# Side-chain replacements in a minibinder against an LpdD-like protein

The target was the LpdD-like chaperone-like domain-containing protein from Peptococcaceae.

Target sequence: MAKSSTIQLATGSGRFRISLLLYDTGSGLHGFLVGGDKPHVGGVVLALPRPSLSGHGVGVDCYITPVPGHKDTEVARPLAEKLARVLNQVVVISAGIHLEKLSPDELVQVEEGCDSLAVQALAALRSS

Starting binder sequence: MKKLSRRELLSILRYFDRRLKPDDDTTIHYPYRYKGHTFPIRRSGRSISMEVSDGSYLYLRRRR

This is the structural model for those sequences.
């Protein structure tokens, strides 16, 4: 039987459905964030936890490698950052969400969806 | 860079200043590629910088 090292999450509906597949290595997370009208690869975000610069707790260094012309990593960065900060683990997210032609309200919906995915992922990882 | 003016480079940095919102405990490293060159952009707190040549930087800092 497969172990629970893989977590599959989704949020939203229709063309705004976004999915997050996470593979937990035990020492960090690999993620695939996909969705929208034309799934693809738009870039990668690597989030590295470190000691907080302003006090106690965990800060994060985010390294972004966008595919030129793609802005998918802008949506993926807050997700990767939150997972890395809360788990104190290295996180890498490959993102491919088609975001062109979004109204400002639709962009907020996608951003809220990604935050919801982060919350769901943290709940699943902490209960295992 | 003789092909990009200081004014143009500052315009690029202002664009990223608006898009890479400040975060207290996160540093963002974004390699901006343009015309075959990479201009490293770094957002840390209210400061944002761009390396425009070896050892030369442009900086902006938000008051809020």
């Amino acid at each position: 039987m497969a172990k629970s090292s893989t977590i599959q999450l989704a949020t939203g509906s229709g063309r705004f459905r976004i999915s997050l597949l996470l593979y937990d290595t035990g020492s960090g997370l690999h993620g695939f964030l996909v969705g929208g009208d034309k799934p693809h690869v738009g870039g990668v975000v690597l989030a590295l936890p470190r000691p907080s610069l302003s006090g106690h707790g965990v800060g994060v260094d985010c390294y972004i490698t966008p595919v030129p012309g793609h802005k998918d990593t802008e949506v993926a960065r807050p997700l990767a950052e939150k997972l890395a900060r809360v788990l104190n683990q290295v996180v890498v997210i490959s993102a491919g969400i088609h975001l062109e032609k979004l109204s400002p309200d639709e962009l907020v919906q996608v951003e809220e969806g990604c935050d919801s995915l982060a919350v769901q992922a943290l709940a699943a990882l902490r209960s295992s | 860079m003789k092909k990009l003016s200081r004014r143009e480079l500052l315009s690029i940095l202002r664009y990223f200043d608006r898009r890479l919102k400040p975060d207290d405990d996160t540093t963002i490293h974004y390699p901006y590629r343009y015309k075959g060159h990479t201009f490293p952009i770094r957002r840390s707190g209210r400061s944002i910088s761009m390396e425009v040549s070896d050892g030369s930087y442009l900086y902006l800092r938000r008051r809020r």

All structures and effects described here were computed rather than measured, with each effect resting on a model's assessment of the predicted interface.

## The binder's helix and sheet

The first step, D17N, removed a negative charge from a position in the binder's helix that had no lasting contact with the target. The replacement neither helped nor hurt predicted binding. N17 also stayed clear of the target, and although binder R33 settled against target P68, no benefit followed. The starting design remained the template, the design on which the next step was made.

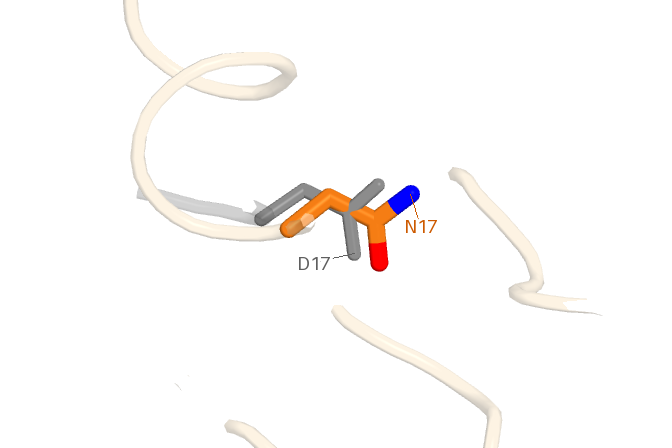
D17N is shown with the old side chain in gray and the new one in orange; target residues, blue when present, were too distant to draw. Dashes in these pictures mark polar contacts in a single prediction; a bond that most other predictions lack is treated as absent in the text.

R19L+P31T replaced a helix arginine that formed a salt bridge with target E74 and a first-strand proline that only grazed target I64. The variant outperformed the template in predicted binding and took its place. L19 rested against target E74, T31 formed a backbone hydrogen bond with target I64, and binder R33 again met target P68. Proline lacks a backbone NH, so threonine plausibly extended the pairing between the binder's first strand and the target's strand. Neither replacement was tried alone, however, so the credit could not be assigned.

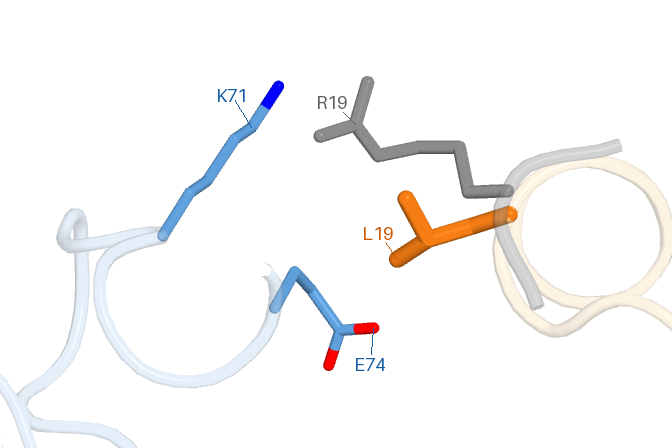
R19L is shown with target K71 and E74.

E51R reversed a charge on the binder's third strand, at a site that did not engage the target. The computed verdict was neutral for binding, and the template was kept. R51 found no partner either, consistent with a position outside the interface.

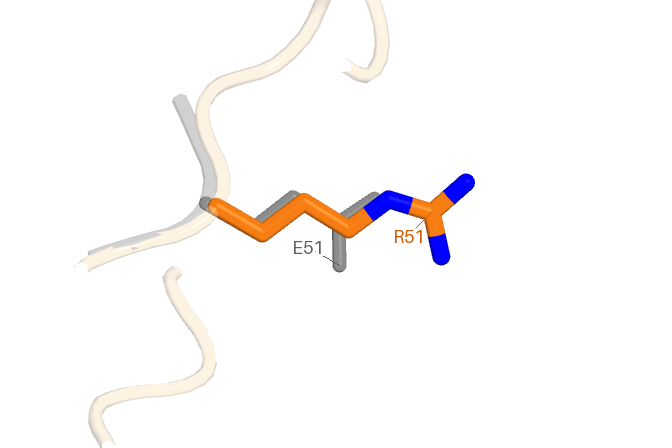
E51R is shown, with no target residue near enough to draw.

## Side chains of the paired strand

T26H replaced a threonine at the start of the binder's first strand that lay against target E81 and hydrogen-bonded to it. This binder was predicted to bind far more weakly than the template and was discarded. It could not be placed reliably on the target, so no new contacts could be read. The imidazole ring may have been too bulky for a site that suited a small hydroxyl-bearing side chain.

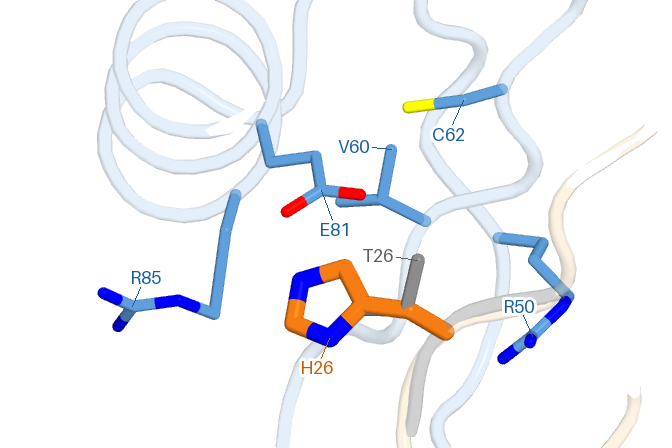
T26H is shown with target R50, V60, C62, E81 and R85.

Y30M exchanged the tyrosine lying across target I64 and P66 for a flexible, nonaromatic side chain. Upon this replacement, the complex was predicted to form less readily, and Y30 was retained. M30 reached the same target residues, while binder R33 lost its contact with target P68. A broad, rigid ring probably covered this nonpolar patch better than methionine could.

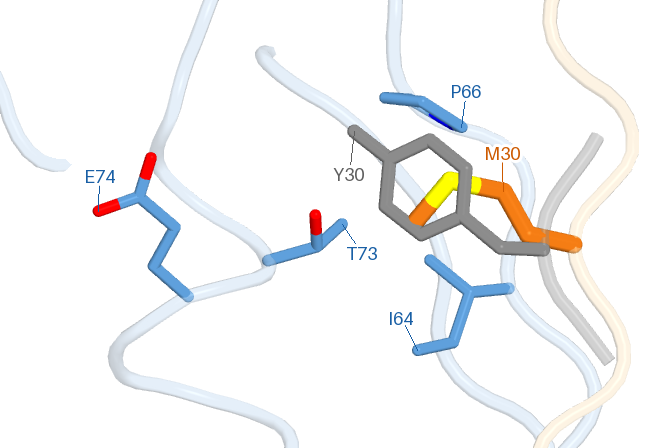
Y30M is shown with target I64, P66, T73 and E74.

Farther along the strand, R33F replaced the arginine that leaned on target P68. Predicted binding improved, and the variant became the template. F33 kept the contact with target P68 and added one with target T65. Aromatic rings stack well against proline, and the phenyl group likely fitted this surface better than a long, charged side chain.

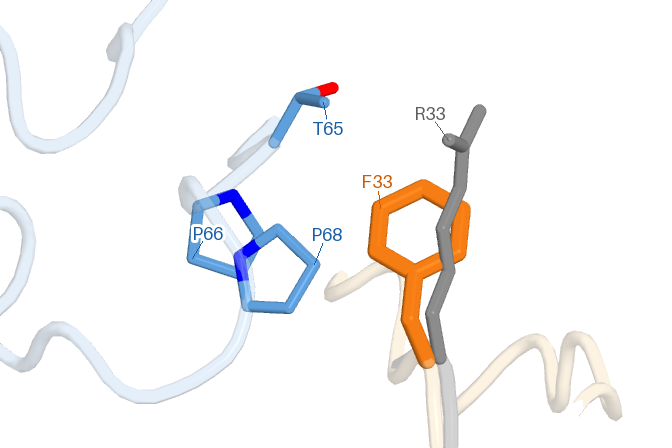
R33F is shown with target T65, P66 and P68.

I28K+Y30R put positive charges at two strand positions: I28, which had touched target I64 and R77, and Y30, which had covered target I64 and P66. The pair hurt predicted binding severely and was not kept. No dependable arrangement of the complex emerged. Loss of nonpolar packing and repulsion from target R77 were both plausible causes, but the shares of the two replacements could not be separated.

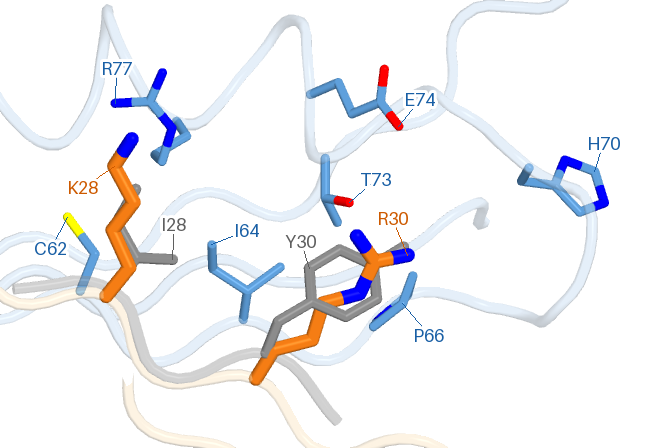
I28K+Y30R is shown with target C62, I64, P66, H70, T73, E74 and R77.

T26I+F33H altered both ends of the strand. In the template, T26 hydrogen-bonded to target E81 and R85, and F33 lay against target T65 and P68. The variant underperformed the template in modelled binding and was set aside. I26 still touched target E81 but made no hydrogen bonds, H33 reached only target P68, and binder D23 no longer sat close to the like charge of target E81. Either the missing hydroxyl or the smaller, more polar ring could have accounted for the decline.

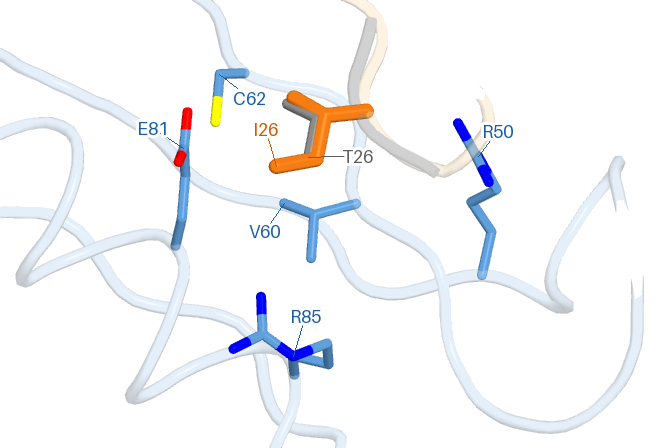
T26I is shown with target R50, V60, C62, E81 and R85.

T27S+F33Y removed a methyl group from T27, whose backbone paired with target V60 and C62, and added a hydroxyl to the ring resting on target T65 and P68. The combination was computed to be destabilizing, and the template stood. S27 preserved the backbone pairing and gained a hydrogen bond to target D61, while Y33 contacted target P66 and P68 but not T65. Serine's lower strand preference or the shifted ring may have outweighed the added bond.

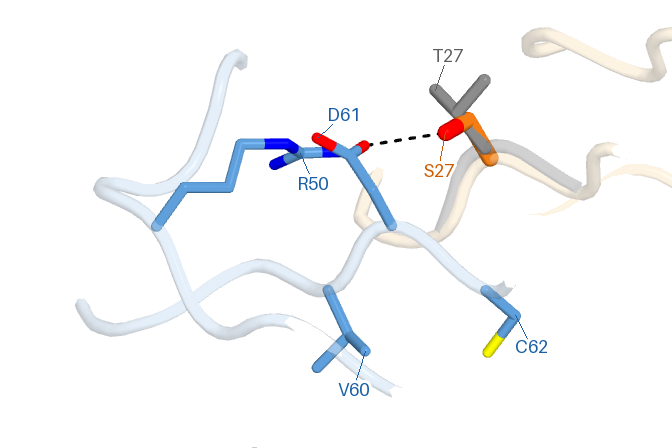
T27S is shown with target R50, V60, D61 and C62.

## The rim of the interface and the outlying strands

R43K exchanged one basic residue for another on the binder's second strand, where the arginine had no persistent target contact. This binder was predicted to bind more strongly than the template and was carried forward. K43 did not engage the target either, but contacts appeared elsewhere: binder K21 made a backbone hydrogen bond to target R77, binder D23 rested on target E81, and binder H29 hydrogen-bonded to target D61. The effect was presumably indirect, by a route the contacts did not reveal.

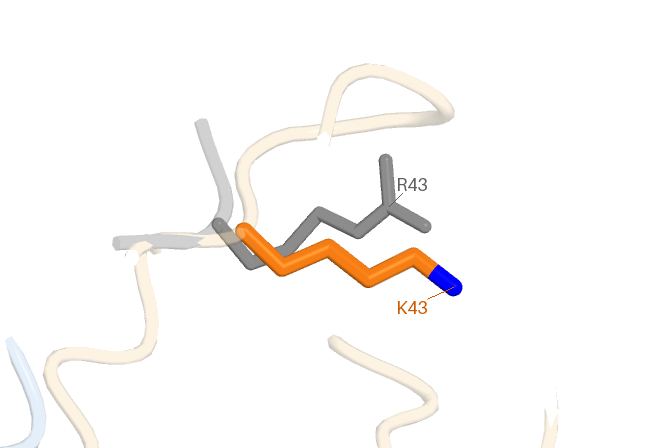
R43K is shown, with no target residue within drawing range.

P40F, on the same strand, replaced a proline that likewise had no regular partner on the target. With this replacement, the complex was expected to form less readily, so P40 stayed. F40 made no stable contact, and the interface offered no explanation for the loss.

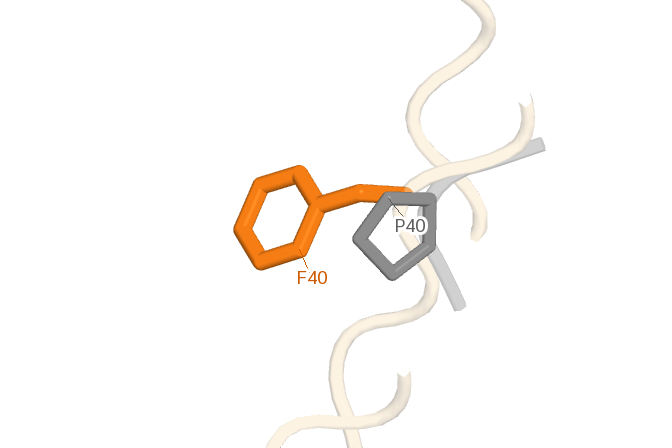
P40F is shown, with no target residue close enough to include.

Y15E+D25L changed a helix tyrosine that hydrogen-bonded to target K71 and a loop aspartate that touched and hydrogen-bonded to target S52, while its backbone bonded to target R50 and V60. Predicted binding deteriorated, and the pair was dropped. E15 did not hold target K71 despite their opposite charges, and L25 kept only the backbone bonds. Binder D23 traded its packing against target E81 for a salt bridge with target R85, and binder T26 met target C62. These gains apparently failed to offset the lost side-chain contacts, though either replacement could have dominated.

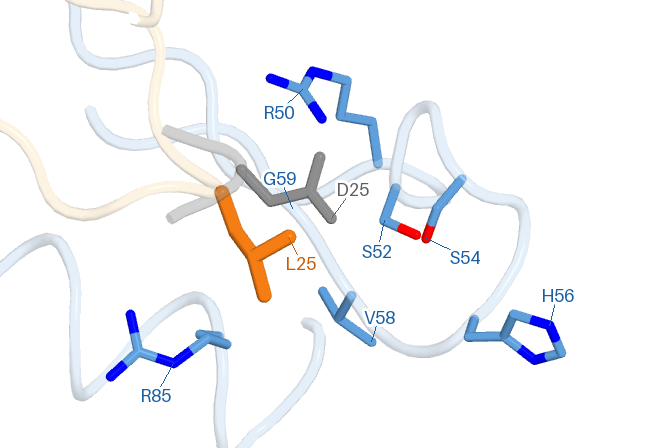
D25L is shown with target R50, S52, S54, H56, V58, G59 and R85.

S56T added a methyl group to a fourth-strand serine that had no steady contact with the target. It neither raised nor lowered predicted binding and was not adopted. T56 was equally uninvolved, as might be expected of a conservative change outside the interface.

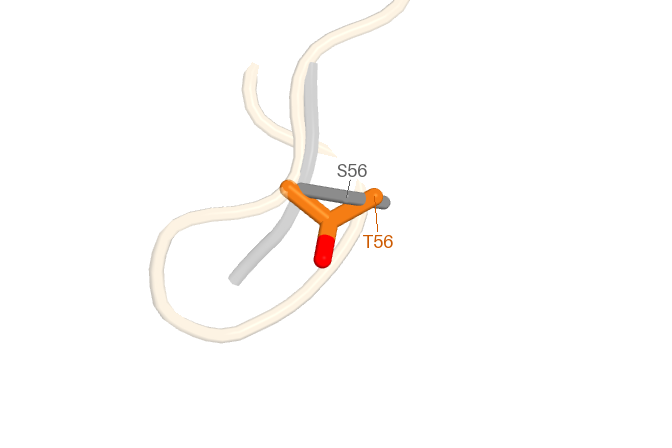
S56T is shown, with the target too distant to draw.

F33V substituted a short, branched side chain for the ring covering target T65 and P68. The variant's predicted binding fell below that of the template, which kept F33. V33 touched only target P68; elsewhere, binder I28 gained contact with target I64 and binder Y15 lost its hydrogen bond to target K71. Nonpolar character alone seemed insufficient at position 33, where only phenylalanine, of the residues tried, spanned target T65 and P68.

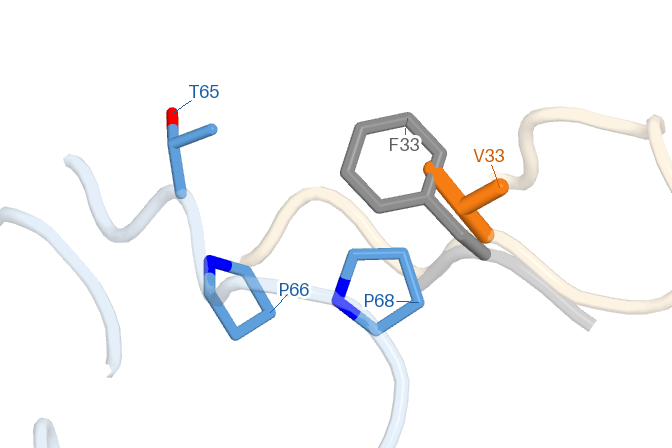
F33V is shown with target T65, P66 and P68.

## The binder's loops and the target's helical face

M1P replaced the binder's N-terminal methionine, which had no settled contact with the target. The predicted effect on binding was neutral, and the template was unchanged. P1 also remained free of the target, suggesting that this terminus contributed little.

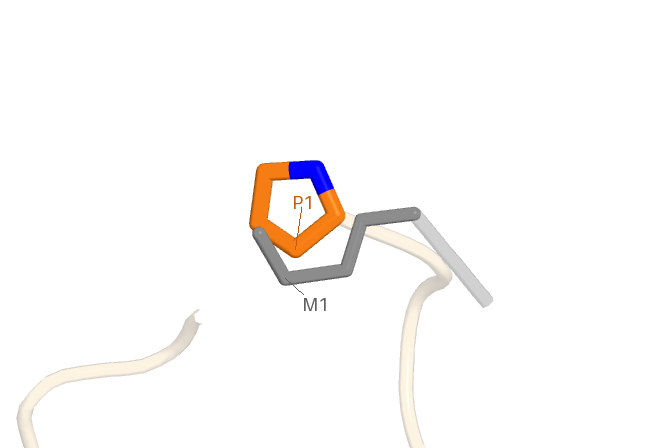
M1P is shown, with no target residue near enough to appear.

P22G+I28D replaced a loop proline that brushed target R77 and the strand isoleucine that lay against the same arginine. This binder was predicted to bind much more weakly than the template and was rejected. G22 made no lasting contact, whereas D28 touched target I64 and R77 and formed a salt bridge with the latter. Binder K21 exchanged its backbone hydrogen bond to target R77 for packing against it and a salt bridge with target E81. Binder Y15 lost its bond to target K71, and binder D23 no longer lay close to the charge of target E81.

The new salt bridges evidently did not compensate. A carboxylate beside nonpolar target I64 may have been costly to desolvate, and glycine may have loosened the loop, but the step did not distinguish these causes.

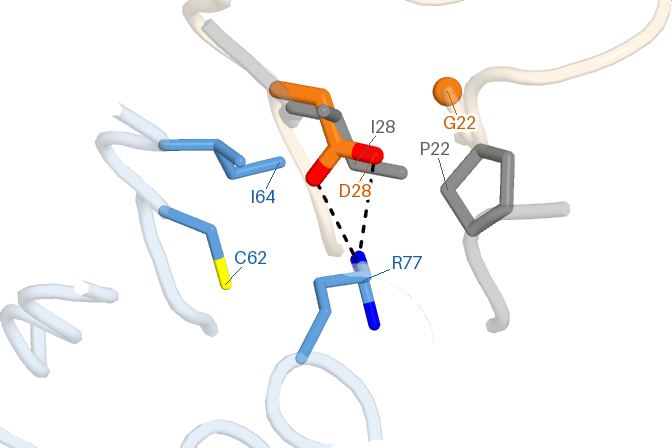
P22G+I28D is shown with target C62, I64 and R77.

L20S+P40F combined a change at a loop leucine that only skimmed target E74 with the earlier replacement of the noncontacting second-strand proline. The complex was predicted to form about as readily as before, and the template was retained. S20 hydrogen-bonded to target E74 and R77, while F40 again had no partner. Binder Y30 gained a hydrogen bond to target E74, binder I28 met target I64, and binder Y15 switched from hydrogen bonding to packing against target K71. The bond from binder K21 to target R77 and the packing of binder D23 on target E81 were lost. Because P40F alone had been unfavorable, L20S may have offset its cost, although serine was never examined by itself.

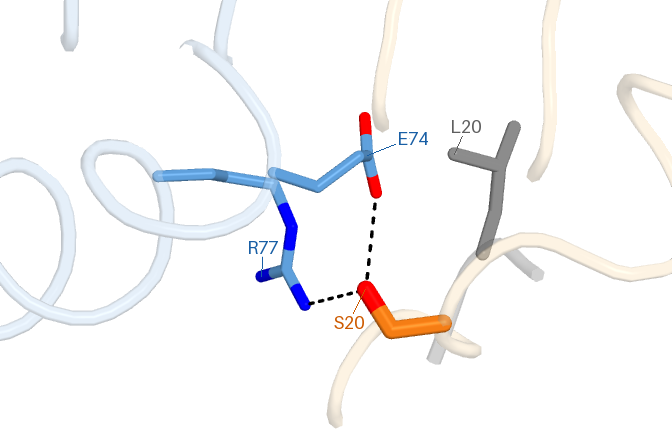
L20S is shown with target E74 and R77.

K35R+S56T made conservative changes in a loop and in the fourth strand, at positions that did not engage the target. Predicted binding held steady, and neither was carried forward. Both new side chains stayed out of the interface, the likely reason they made no difference.

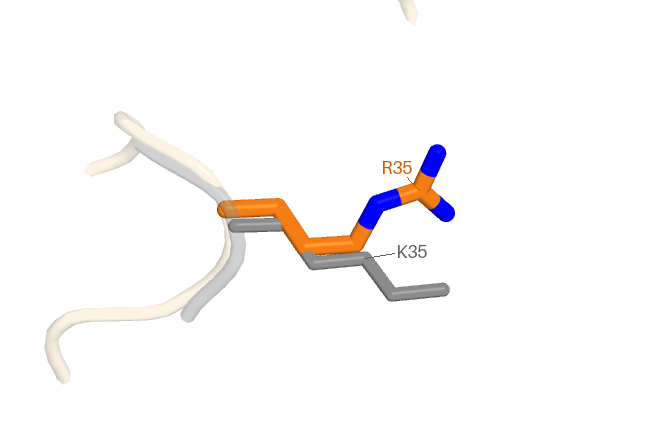
K35R is shown, with no target residue close enough to draw.

D23A removed a loop carboxylate that rested against target E81, close to its like charge. The replacement neither helped nor hurt computed binding, and D23 was kept. A23 made only glancing contact with target E81 and R85. Relief of repulsion and loss of packing may have roughly cancelled.

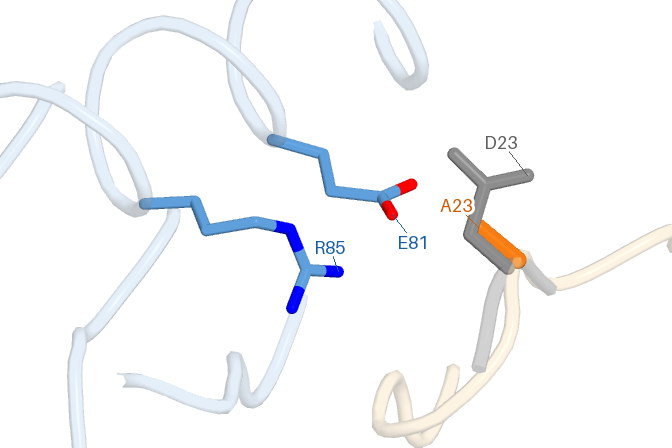
D23A is shown with target E81 and R85.

## The interface as a whole

The best design carried R19L+P31T+R33F+R43K. Its predicted binding was far better than that of the starting design, and its interface was modelled with confidence.

Final binder sequence: MKKLSRRELLSILRYFDRLLKPDDDTTIHYTYFYKGHTFPIRKSGRSISMEVSDGSYLYLRRRR

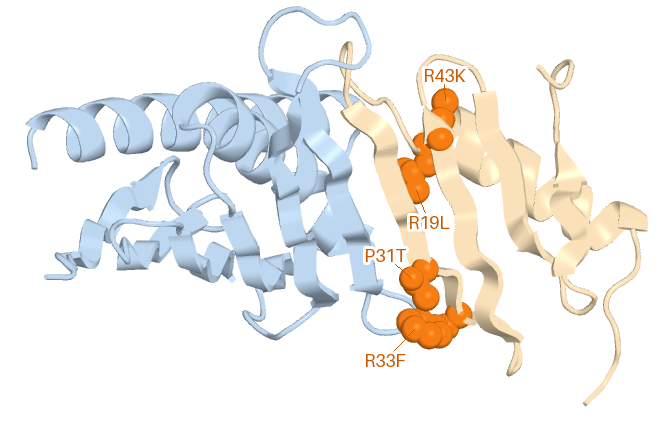
The final complex is shown with the target in pale blue, the binder in pale orange and the side chains that differ from the start as orange spheres.

The predictions favored a binder that paired its backbone with target V60, C62 and I64 through binder positions 25, 27, 29 and 31, with threonine rather than proline at 31 in the best design. Along that strand, they favored a small hydroxyl-bearing threonine at 26 for target E81 and R85, a nonpolar isoleucine at 28 against target R77, an aromatic ring at 30 over target I64 and P66, and phenylalanine at 33 across target T65 and P68. Binder H29 engaged target D61 and Y63 but was never varied.

Support for binder Y15 at target K71, L19 at target E74, D25 at target S52, and T27 and T31 in the strand came only from paired replacements, as did that for I28. Positions away from the target were mostly indifferent, apart from unexplained preferences for lysine at 43 and proline at 40.

The predictions most strongly disfavored histidine at binder position 26 and combinations that put a charge at 28 or at both 28 and 30. They also disfavored giving up the aromatic ring at 30 or 33. Overall, they favored preserving the fit along the paired strand over adding a hydrogen bond or salt bridge at its expense.